# Mutations in a minibinder against a Flavobacteriaceae DUF4382 domain-containing protein

The target is a DUF4382 domain-containing protein from Flavobacteriaceae.

Target sequence: MFLKKLMFSSILLCASLCCPEEDIEDCSLVNCVAVDNSIYITFVDNTSGENLITDGTYDATQIEIVDLDSNPVNFELQKDFENEDTLVVDLQNTTIGNQDYRILLGDTVSFNFTLTTFSGAGSICCGPYTGIDNASLTGIEGEFVNQGTLPIAITVFIL

Starting binder sequence: SEEAREVFRRVMLAFQQLQRAQRQGKNLEEEQYQKLEEILKSAGRQDLLEEYRKAVEEGKAPLNFRESLQKMNR

The two are predicted to dock like this:
């Protein structure tokens, strides 16, 4: 009993040392996810859960996004699988580090989304990715969906 | 590939719908459930829908998408 536990510990150590860094010989067999450095934002009523762009409460002309330097940030609206509107910000050749975006919706809703990113090595076949160190909302309640990397989906709950 | 990107986008947005429903205490309607199941099956991630169902039955906190999705192939 006791000797078998010691052997298992030794085997685990050997397994760690025997794991080569990479054993991929043919990258054509790897289906890499194309780079998507986008932020997806959905605006919902906190009580009803209705999408406030889709139901017509707000439209695209009532959305403004600015960065820390007060430069306007481009966005577009896309449909999800339920045919509801999602705001998409494509960061393109990603700004790495600390980013702060102010989002305005209509005359009365204003909040900040803070994002801290880094460049991750990725894999030999698929290359680097944009990792997320931190993501937070200030001035509104919301939830995030991500894998610790971009893209990130955000739901904001409008009171 | 662009196809893999679109599948991942659909899974991400599908999981966002699950969180939204859980926050509101709403049961999924049959049509919504079928659509989410089709999306998650197409990505090989029906396990995420089963995790959602189990979490609701056990009265647990909303799903942590980051942990659940880390098992998804990139």
């Amino acid at each position: 009993m006791f000797l078998k536990k010691l052997m298992f510990s030794s085997i685990l150590l050997c397994a760690s040392l025997c794991c080569p860094e990479e054993d991929i010989e043919d990258c054509s067999l790897v289906n890499c996810v194309a780079v998507d450095n986008s932020i997806y934002i959905t605006f919902v009523d906190n009580t009803s859960g209705e999408n406030l762009i889709t139901d017509g409460t707000y439209d695209a002309t009532q959305i403004e996004i600015v960065d820390l330097d007060s430069n306007p940030v481009n966005f577009e609206l896309q449909k999800d699988f339920e045919n509801e509107d999602t705001l998409v910000v494509d960061l393109q050749n990603t700004t790495i580090g600390n980013q702060d975006y102010r989002i305005l919706l209509g005359d009365t809703v204003s909040f900040n989304f803070t994002l801290t990113t880094f460049s991750g090595a990725g894999s030999i076949c698929c290359g680097p990715y944009t990792g997320i160190d931190n993501a937070s909302l200030t001035g509104i309640e919301g939830e995030f969906v991500n894998q610790g990397t971009l893209p990130i989906a955000i739901t904001v709950f409008i009171l | 590939s662009e196809e893999a990107r679109e599948v991942f986008r659909r899974v991400m947005l599908a999981f966002q719908q699950l969180q939204r429903a859980q926050r509101q205490g709403k049961n999924l309607e049959e049509e919504q459930y079928q659509k989410l199941e089709e999306i998650l099956k197409s990505a090989g991630r029906q396990d995420l829908l089963e995790e959602y169902r189990k979490a609701v039955e056990e009265g647990k906190a909303p799903l942590n998408f980051r942990e659940s999705l880390q098992k998804m192939n990139r």

All structures and binding changes described here are computed predictions, not measurements.

## Round 1: Q17R

Q17R, in the binder's first helix, is predicted to bind more tightly than the starting design. Gln17 hydrogen-bonds to target Asp80 and rests against Phe81. Arg17 keeps the Phe81 contact, reaches Glu82 and forms salt bridges with Asp80 and Glu84. A long, positively charged side chain probably suits this acidic patch, enough to outweigh several contacts lost with target Gln147. The variant becomes the parent, the design on which further mutations are made.

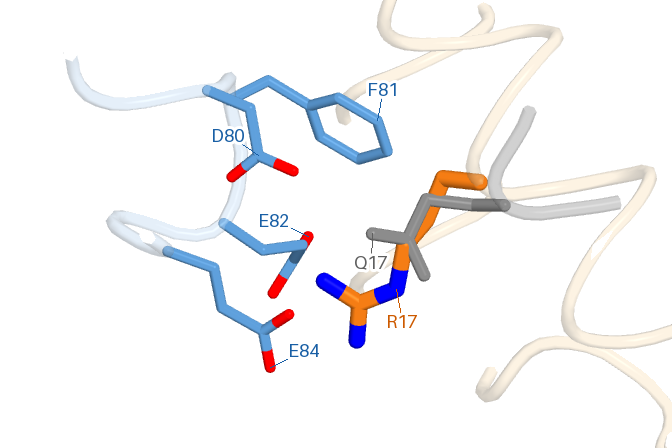
Q17R is shown with the old side chain in gray, the new one in orange, and target Asp80, Phe81, Glu82 and Glu84 in blue. Only one of the repeated predictions is pictured each time, with dashes for its possible hydrogen bonds; a bond that most other predictions lack is treated as absent in the text.

## Round 2: L13Q and R17S

With L13Q and R17S, the predicted effect is strongly negative. Ser17 hydrogen-bonds to target Glu82 but cannot replace the arginine's salt bridges to Asp80 and Glu84. One turn earlier in the helix, Gln13 touches target Asp80 and Phe81 but gives up the leucine's contact with Tyr40. The loss of charge pairing and of hydrophobic contact could both contribute. Neither mutation is kept.

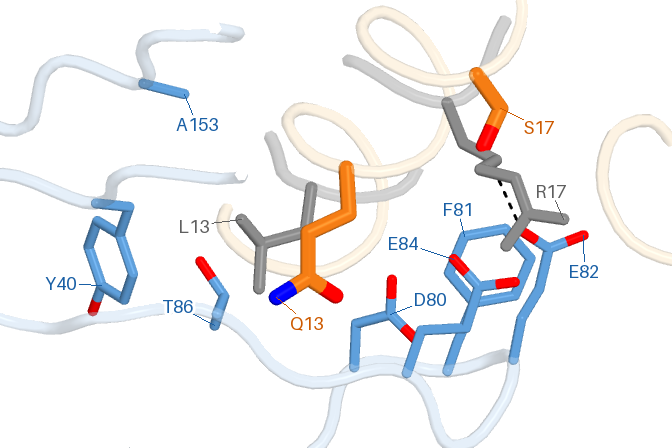
L13Q and R17S are shown near target Tyr40, Asp80, Phe81, Glu82 and Glu84.

## Round 3: A14M and Q19L

The pair A14M and Q19L comes out ahead in the prediction. Met14 lies against target Phe81, as the alanine does, but offers the ring a larger nonpolar surface. Gln19 rests against target Glu143, whereas Leu19 only grazes Glu143 and Val145. Binder Arg10 also comes into contact with Phe81, while Arg17 and Lys35 lose touch with it. Better coverage of the ring is a plausible explanation, though neither mutation is tested alone. Both are carried forward.

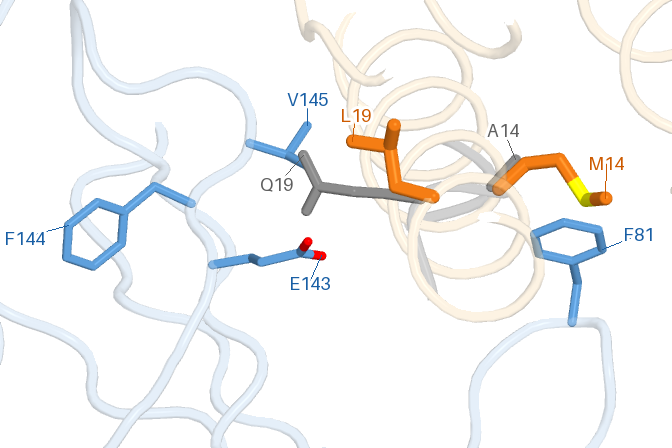
A14M and Q19L are shown with target Phe81, Glu143 and Val145.

## Round 4: E2D and L19D

E2D with L19D is computed to be highly unfavorable. The variant cannot be placed reliably on the target, so its contacts are unknown. In the parent, Glu2 only brushes target Ala34, and Leu19 sits at the edge of Glu143 and Val145. Asp19 would bring a negative charge near Glu143, and aspartate also supports helices poorly. Either effect could matter, as could the shorter side chain at position 2. The parent is unchanged.

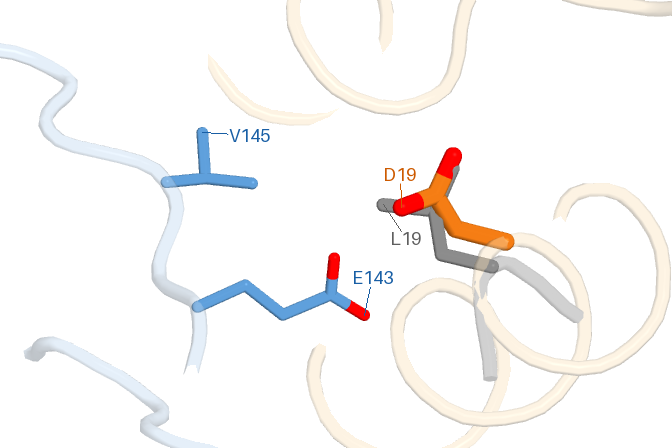
L19D is shown with target Glu143 and Val145.

## Round 5: M12L

The M12L variant is predicted to bind more weakly. Met12, in the first helix, extends across target Tyr40, Val145, Asn146, Pro151, Ile152 and Ala153. Leu12 retains much of this surface but loses Asn146 and Ile152. Both side chains are hydrophobic, so the difference is probably one of shape, with the longer, unbranched methionine following the surface better. Met12 stays.

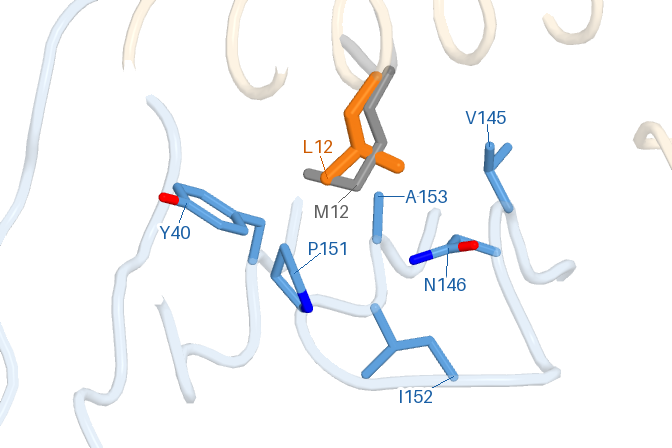
M12L is shown with target Tyr40, Val145, Asn146, Pro151, Ile152 and Ala153.

## Round 6: L69Y

L69Y, in the fourth helix, leaves predicted binding about the same. Leu69 has no consistent contact with the target, while Tyr69 hydrogen-bonds to target Asn31 and leans on Val33. At the same time, binder Ser1 loses its hydrogen bonds to Asn31, Cys32 and Ala34 in that same loop. The variant appears to trade one hold on the loop for another, and it is not kept.

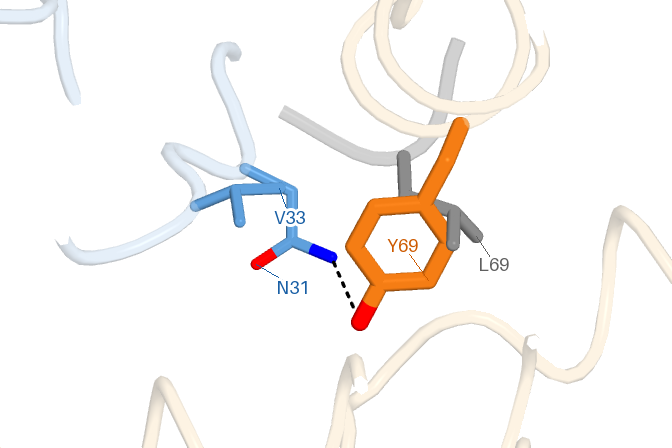
L69Y is shown beside target Asn31 and Val33.

## Round 7: M14L and R17Q

M14L combined with R17Q falls far behind in the prediction, and no dependable binding arrangement emerges. In the parent, Met14 contacts target Phe81, while Arg17 touches Glu82 and forms a salt bridge with Glu84. Returning to glutamine removes the charge introduced in round 1, which probably explains part of the loss. Leu14 may also fit the ring less well, but its share cannot be separated. Both mutations are dropped.

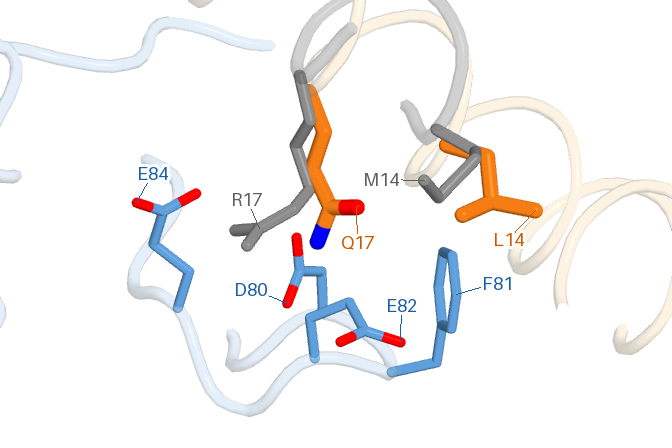
M14L and R17Q are shown near target Asp80, Phe81, Glu82 and Glu84, with the variant laid onto the parent's pose.

## Round 8: V7N

The predicted effect of V7N is essentially neutral. Neither valine nor asparagine at this first-helix position makes a lasting contact with the target, which likely explains why a polar replacement is tolerated. Binder Arg10 loses its contact with target Phe81 at no evident cost. Val7 is retained.

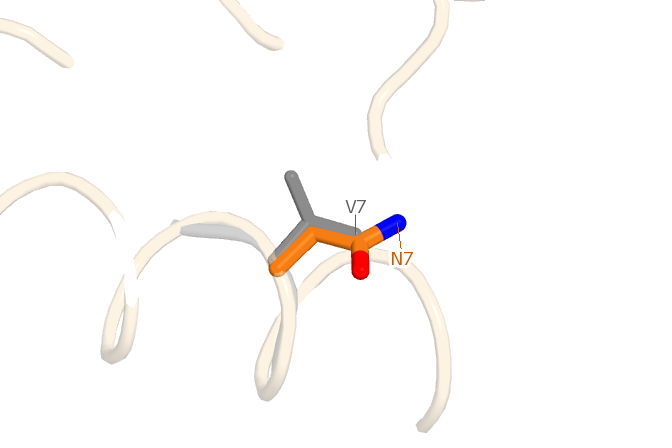
V7N is shown with no target residue close enough to be drawn.

## Round 9: F15Y

F15Y makes little difference to predicted binding. Phe15 and Tyr15 both set an aromatic ring against target Val145, and the added hydroxyl finds no hydrogen-bond partner on the target. The shared ring appears sufficient for this contact, and the parent keeps Phe15.

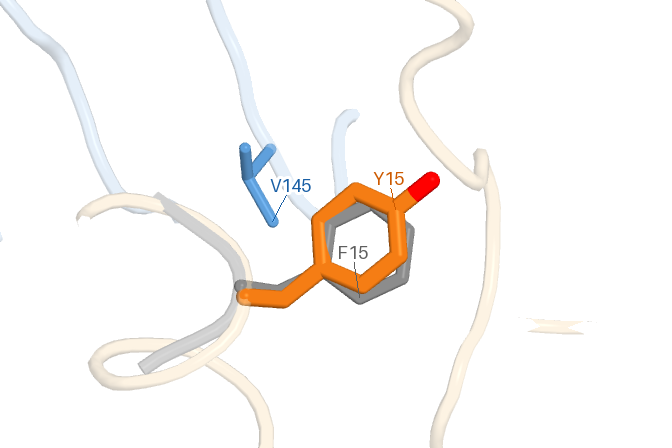
F15Y is shown against target Val145.

## Round 10: L13F

L13F is computed to be favorable. In the parent, Leu13 contacts target Tyr40, and Phe13 extends that contact to Asp80. Nearby, binder Arg9 switches from resting against Tyr40 to hydrogen-bonding with it, and Arg5 gains a hydrogen bond to the backbone of target Val35. The broad aromatic ring probably fills the space between Tyr40 and Asp80 better than leucine does. Phe13 joins the parent.

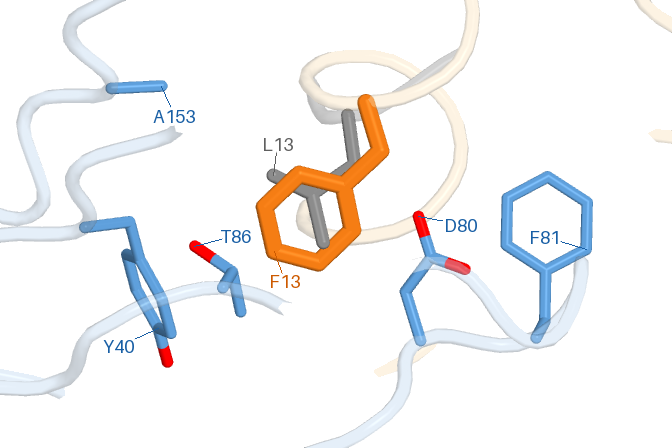
L13F is shown among target Tyr40, Asp80, Phe81, Thr86 and Ala153.

## Round 11: Q70M and N73L

A variant carrying Q70M and N73L is predicted to bind far more weakly. Gln70, in the fourth helix, hydrogen-bonds to the backbone of target Asn31 and Val33 and lies against Cys32, Val33 and Cys126. Met70 loses all of this and touches Thr149 instead. In the binder's tail, position 73 shifts from target Asn31 to Val33.

A methionine side chain cannot reproduce glutamine's hydrogen bonding, so this end of the binder may lose its anchor, although Leu73 could share responsibility. The parent stands.

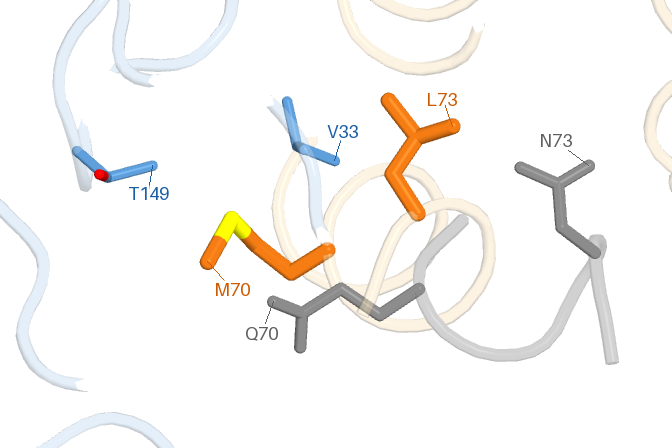
Q70M and N73L are shown with target Val33 and Thr149, with the parent laid onto the new pose.

## Round 12: S1N and F8Y

Together, S1N and F8Y have a large negative effect in the prediction. Asn1 preserves the serine's hydrogen bonds to target Asn31, Cys32 and Ala34. Phe8, in the first helix, contacts target Val33, Asn146 and Pro151, of which Tyr8 keeps only Pro151. The binder shifts on the target, and its Arg5, Met12 and Phe15 also lose contacts. This suggests that a hydroxyl fits poorly at position 8, but no variant isolates it. Neither mutation is adopted.

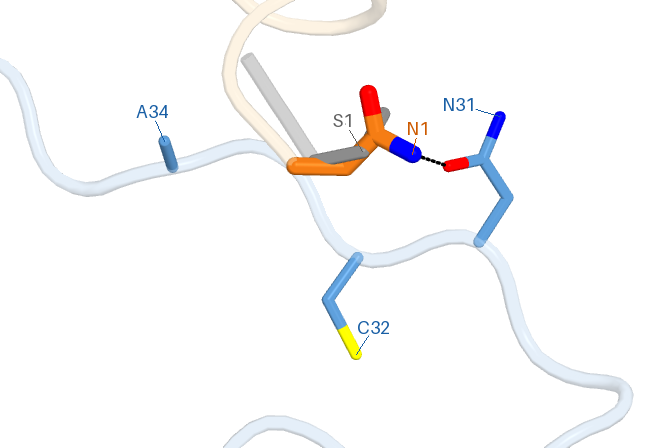
S1N is shown with target Asn31, Cys32 and Ala34.

## Round 13: R10K and F15E

R10K with F15E comes out behind the parent in the prediction. Lys10 still contacts target Phe81 and Glu15 still contacts Val145, so the list of partners does not explain the result. One possibility is that a carboxylate suits the nonpolar valine less well than either aromatic ring does. Binder Phe8 and Met12 also lose contact with target Asn146. The pair is discarded.

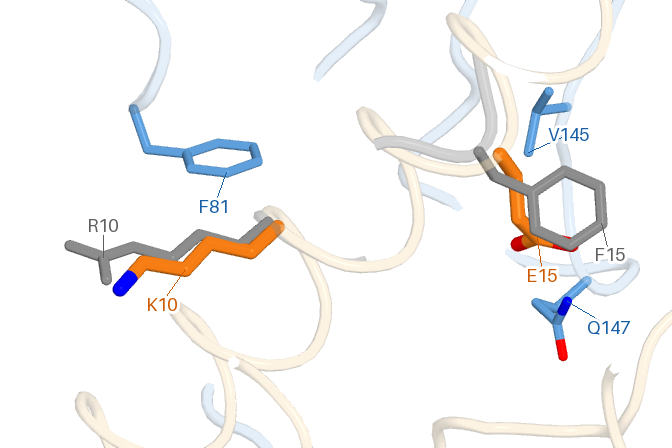
R10K and F15E are shown with target Phe81, Val145 and Gln147.

## Round 14: F13L and R66Q

The combination of F13L and R66Q is computed to be strongly unfavorable. Leu13 still touches target Tyr40 and Asp80, but with a smaller surface, and binder Arg9 loses its hydrogen bond to Tyr40. In the fourth helix, Arg66 lies against target Tyr129, whereas Gln66 only skims Asn146 and Gly148. Undoing round 10 probably accounts for some of the decline, and the lost contact between arginine and the aromatic ring may add to it. Phe13 and Arg66 remain.

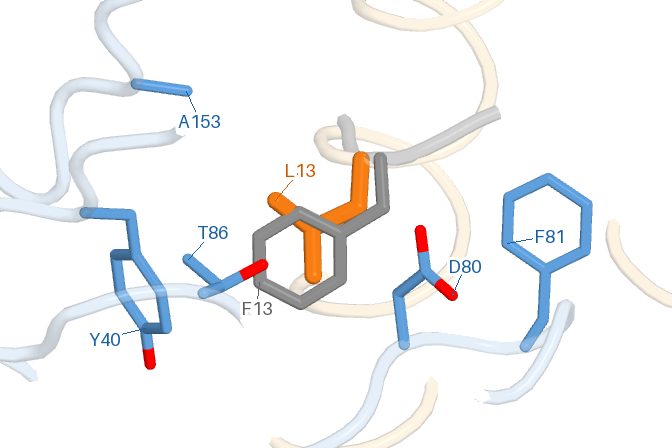
F13L is shown with target Tyr40, Asp80, Phe81, Thr86 and Ala153.

## Round 15: S1Y and R20N

With S1Y and R20N, the binder is predicted to bind much more weakly. Tyr1 loses the serine's hydrogen bonds to the target's Asn31 to Ala34 loop. Arg20, in the first helix, contacts target Val44, hydrogen-bonds to the Gly49 backbone and forms a salt bridge with Glu84. The short, neutral Asn20 keeps only the hydrogen bond, and the binder changes position.

The loss of Arg20 is a likely contributor. Ser1's bonds disappear without a net penalty in round 6, although Tyr69 may compensate there. Neither mutation is retained.

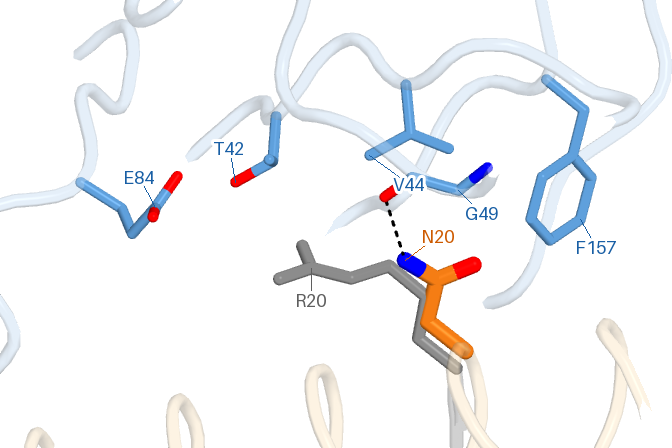
R20N is shown with target Thr42, Val44, Gly49, Glu84 and Phe157.

## Round 16: F65M and Q70E

For F65M and Q70E, both in the fourth helix, the predicted effect is positive. Glu70 preserves the glutamine's contacts with target Asn31, Cys32, Val33 and Cys126 and adds a hydrogen bond to Tyr129. Its carboxylate is a good acceptor for a tyrosine hydroxyl. Met65 gives up the phenylalanine's contacts with target Val145 and Asn146, and its backbone hydrogen-bonds to Gln147 instead. Binder Arg66 also gains contact with target Val33.

The new bond to Tyr129 could explain the gain, but so could a better seating of the helix. Both mutations pass into the parent.

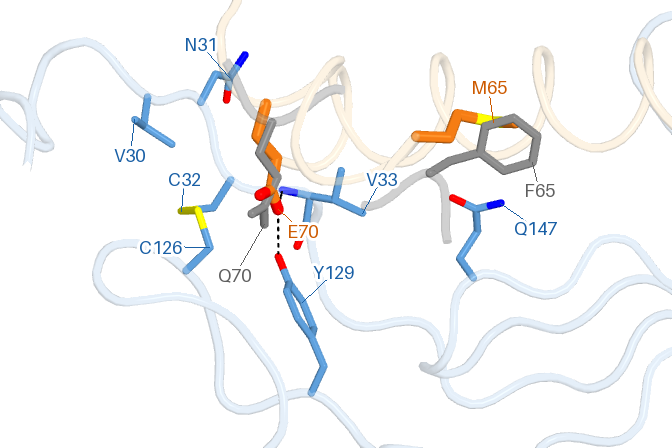
F65M and Q70E are shown with target Asn31, Cys32, Val33, Cys126, Tyr129 and Gln147.

## Round 17: P62E

P62E is predicted to weaken binding. Pro62, in the loop before the fourth helix, hydrogen-bonds through its backbone to target Gln147, whereas Glu62 makes only glancing contact with that residue. Proline's rigid ring may hold the loop in the shape this bond requires. Pro62 is kept.

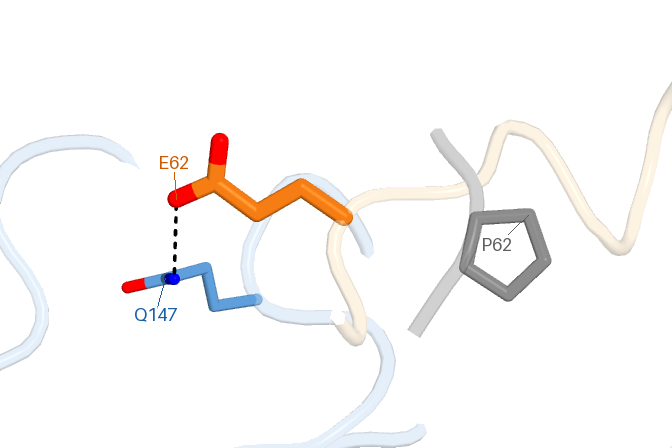
P62E is shown near target Gln147, with the parent laid onto the new pose.

## Final design

The best design is the variant from round 16, which carries L13F, A14M, Q17R, Q19L, F65M and Q70E. It is predicted to bind far more tightly than the starting design, and its interface is modelled with confidence.

Final binder sequence: SEEAREVFRRVMFMFQRLLRAQRQGKNLEEEQYQKLEEILKSAGRQDLLEEYRKAVEEGKAPLNMRESLEKMNR

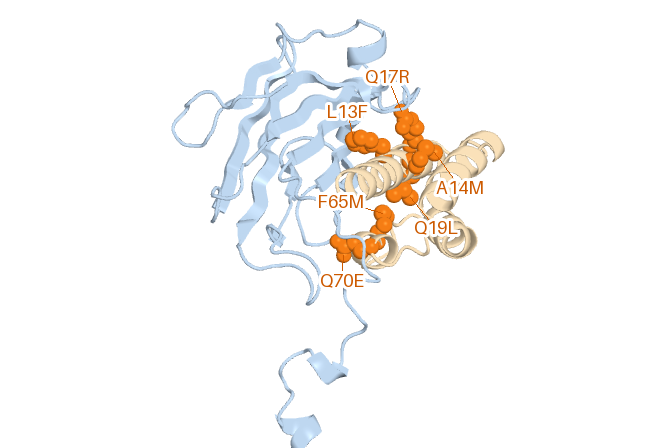
The final complex is shown with the target in pale blue, the binder in pale orange, and the side chains that differ from the start as orange spheres.

## What the target wants from a binder

The predictions favor a first helix that lays large hydrophobic side chains across the target's strands and neighboring loops. Single mutations support Met12 over leucine against target Val145 and Pro151 to Ala153, and Phe13 over leucine against Tyr40 and Asp80. Binder Phe8 near target Pro151 and Met14 against Phe81 also appear suitable, on evidence from paired mutations only. Position 15 accepts either phenylalanine or tyrosine against target Val145.

Long, positively charged side chains are favored opposite the target's acidic Asp80 to Glu84 stretch. The evidence is clearest for Arg17 and suggestive for Arg20.

At the binder's other end, the predictions favor Pro62 near target Gln147. Paired mutations also point to Arg66 against target Tyr129 and to a hydrogen-bonding side chain at position 70, where glutamate reaches both Tyr129 and the Asn31 to Val33 loop.

The changes to avoid are those that remove the arginines' charge, reduce the reach of positions 12 and 13, or replace Pro62 with glutamate. Acidic residues at 15 or 19, tyrosine at 8 and methionine at 70 also warrant caution, though each appears only alongside another mutation. The substitutions tried at positions 7 and 69 offer no predicted gain.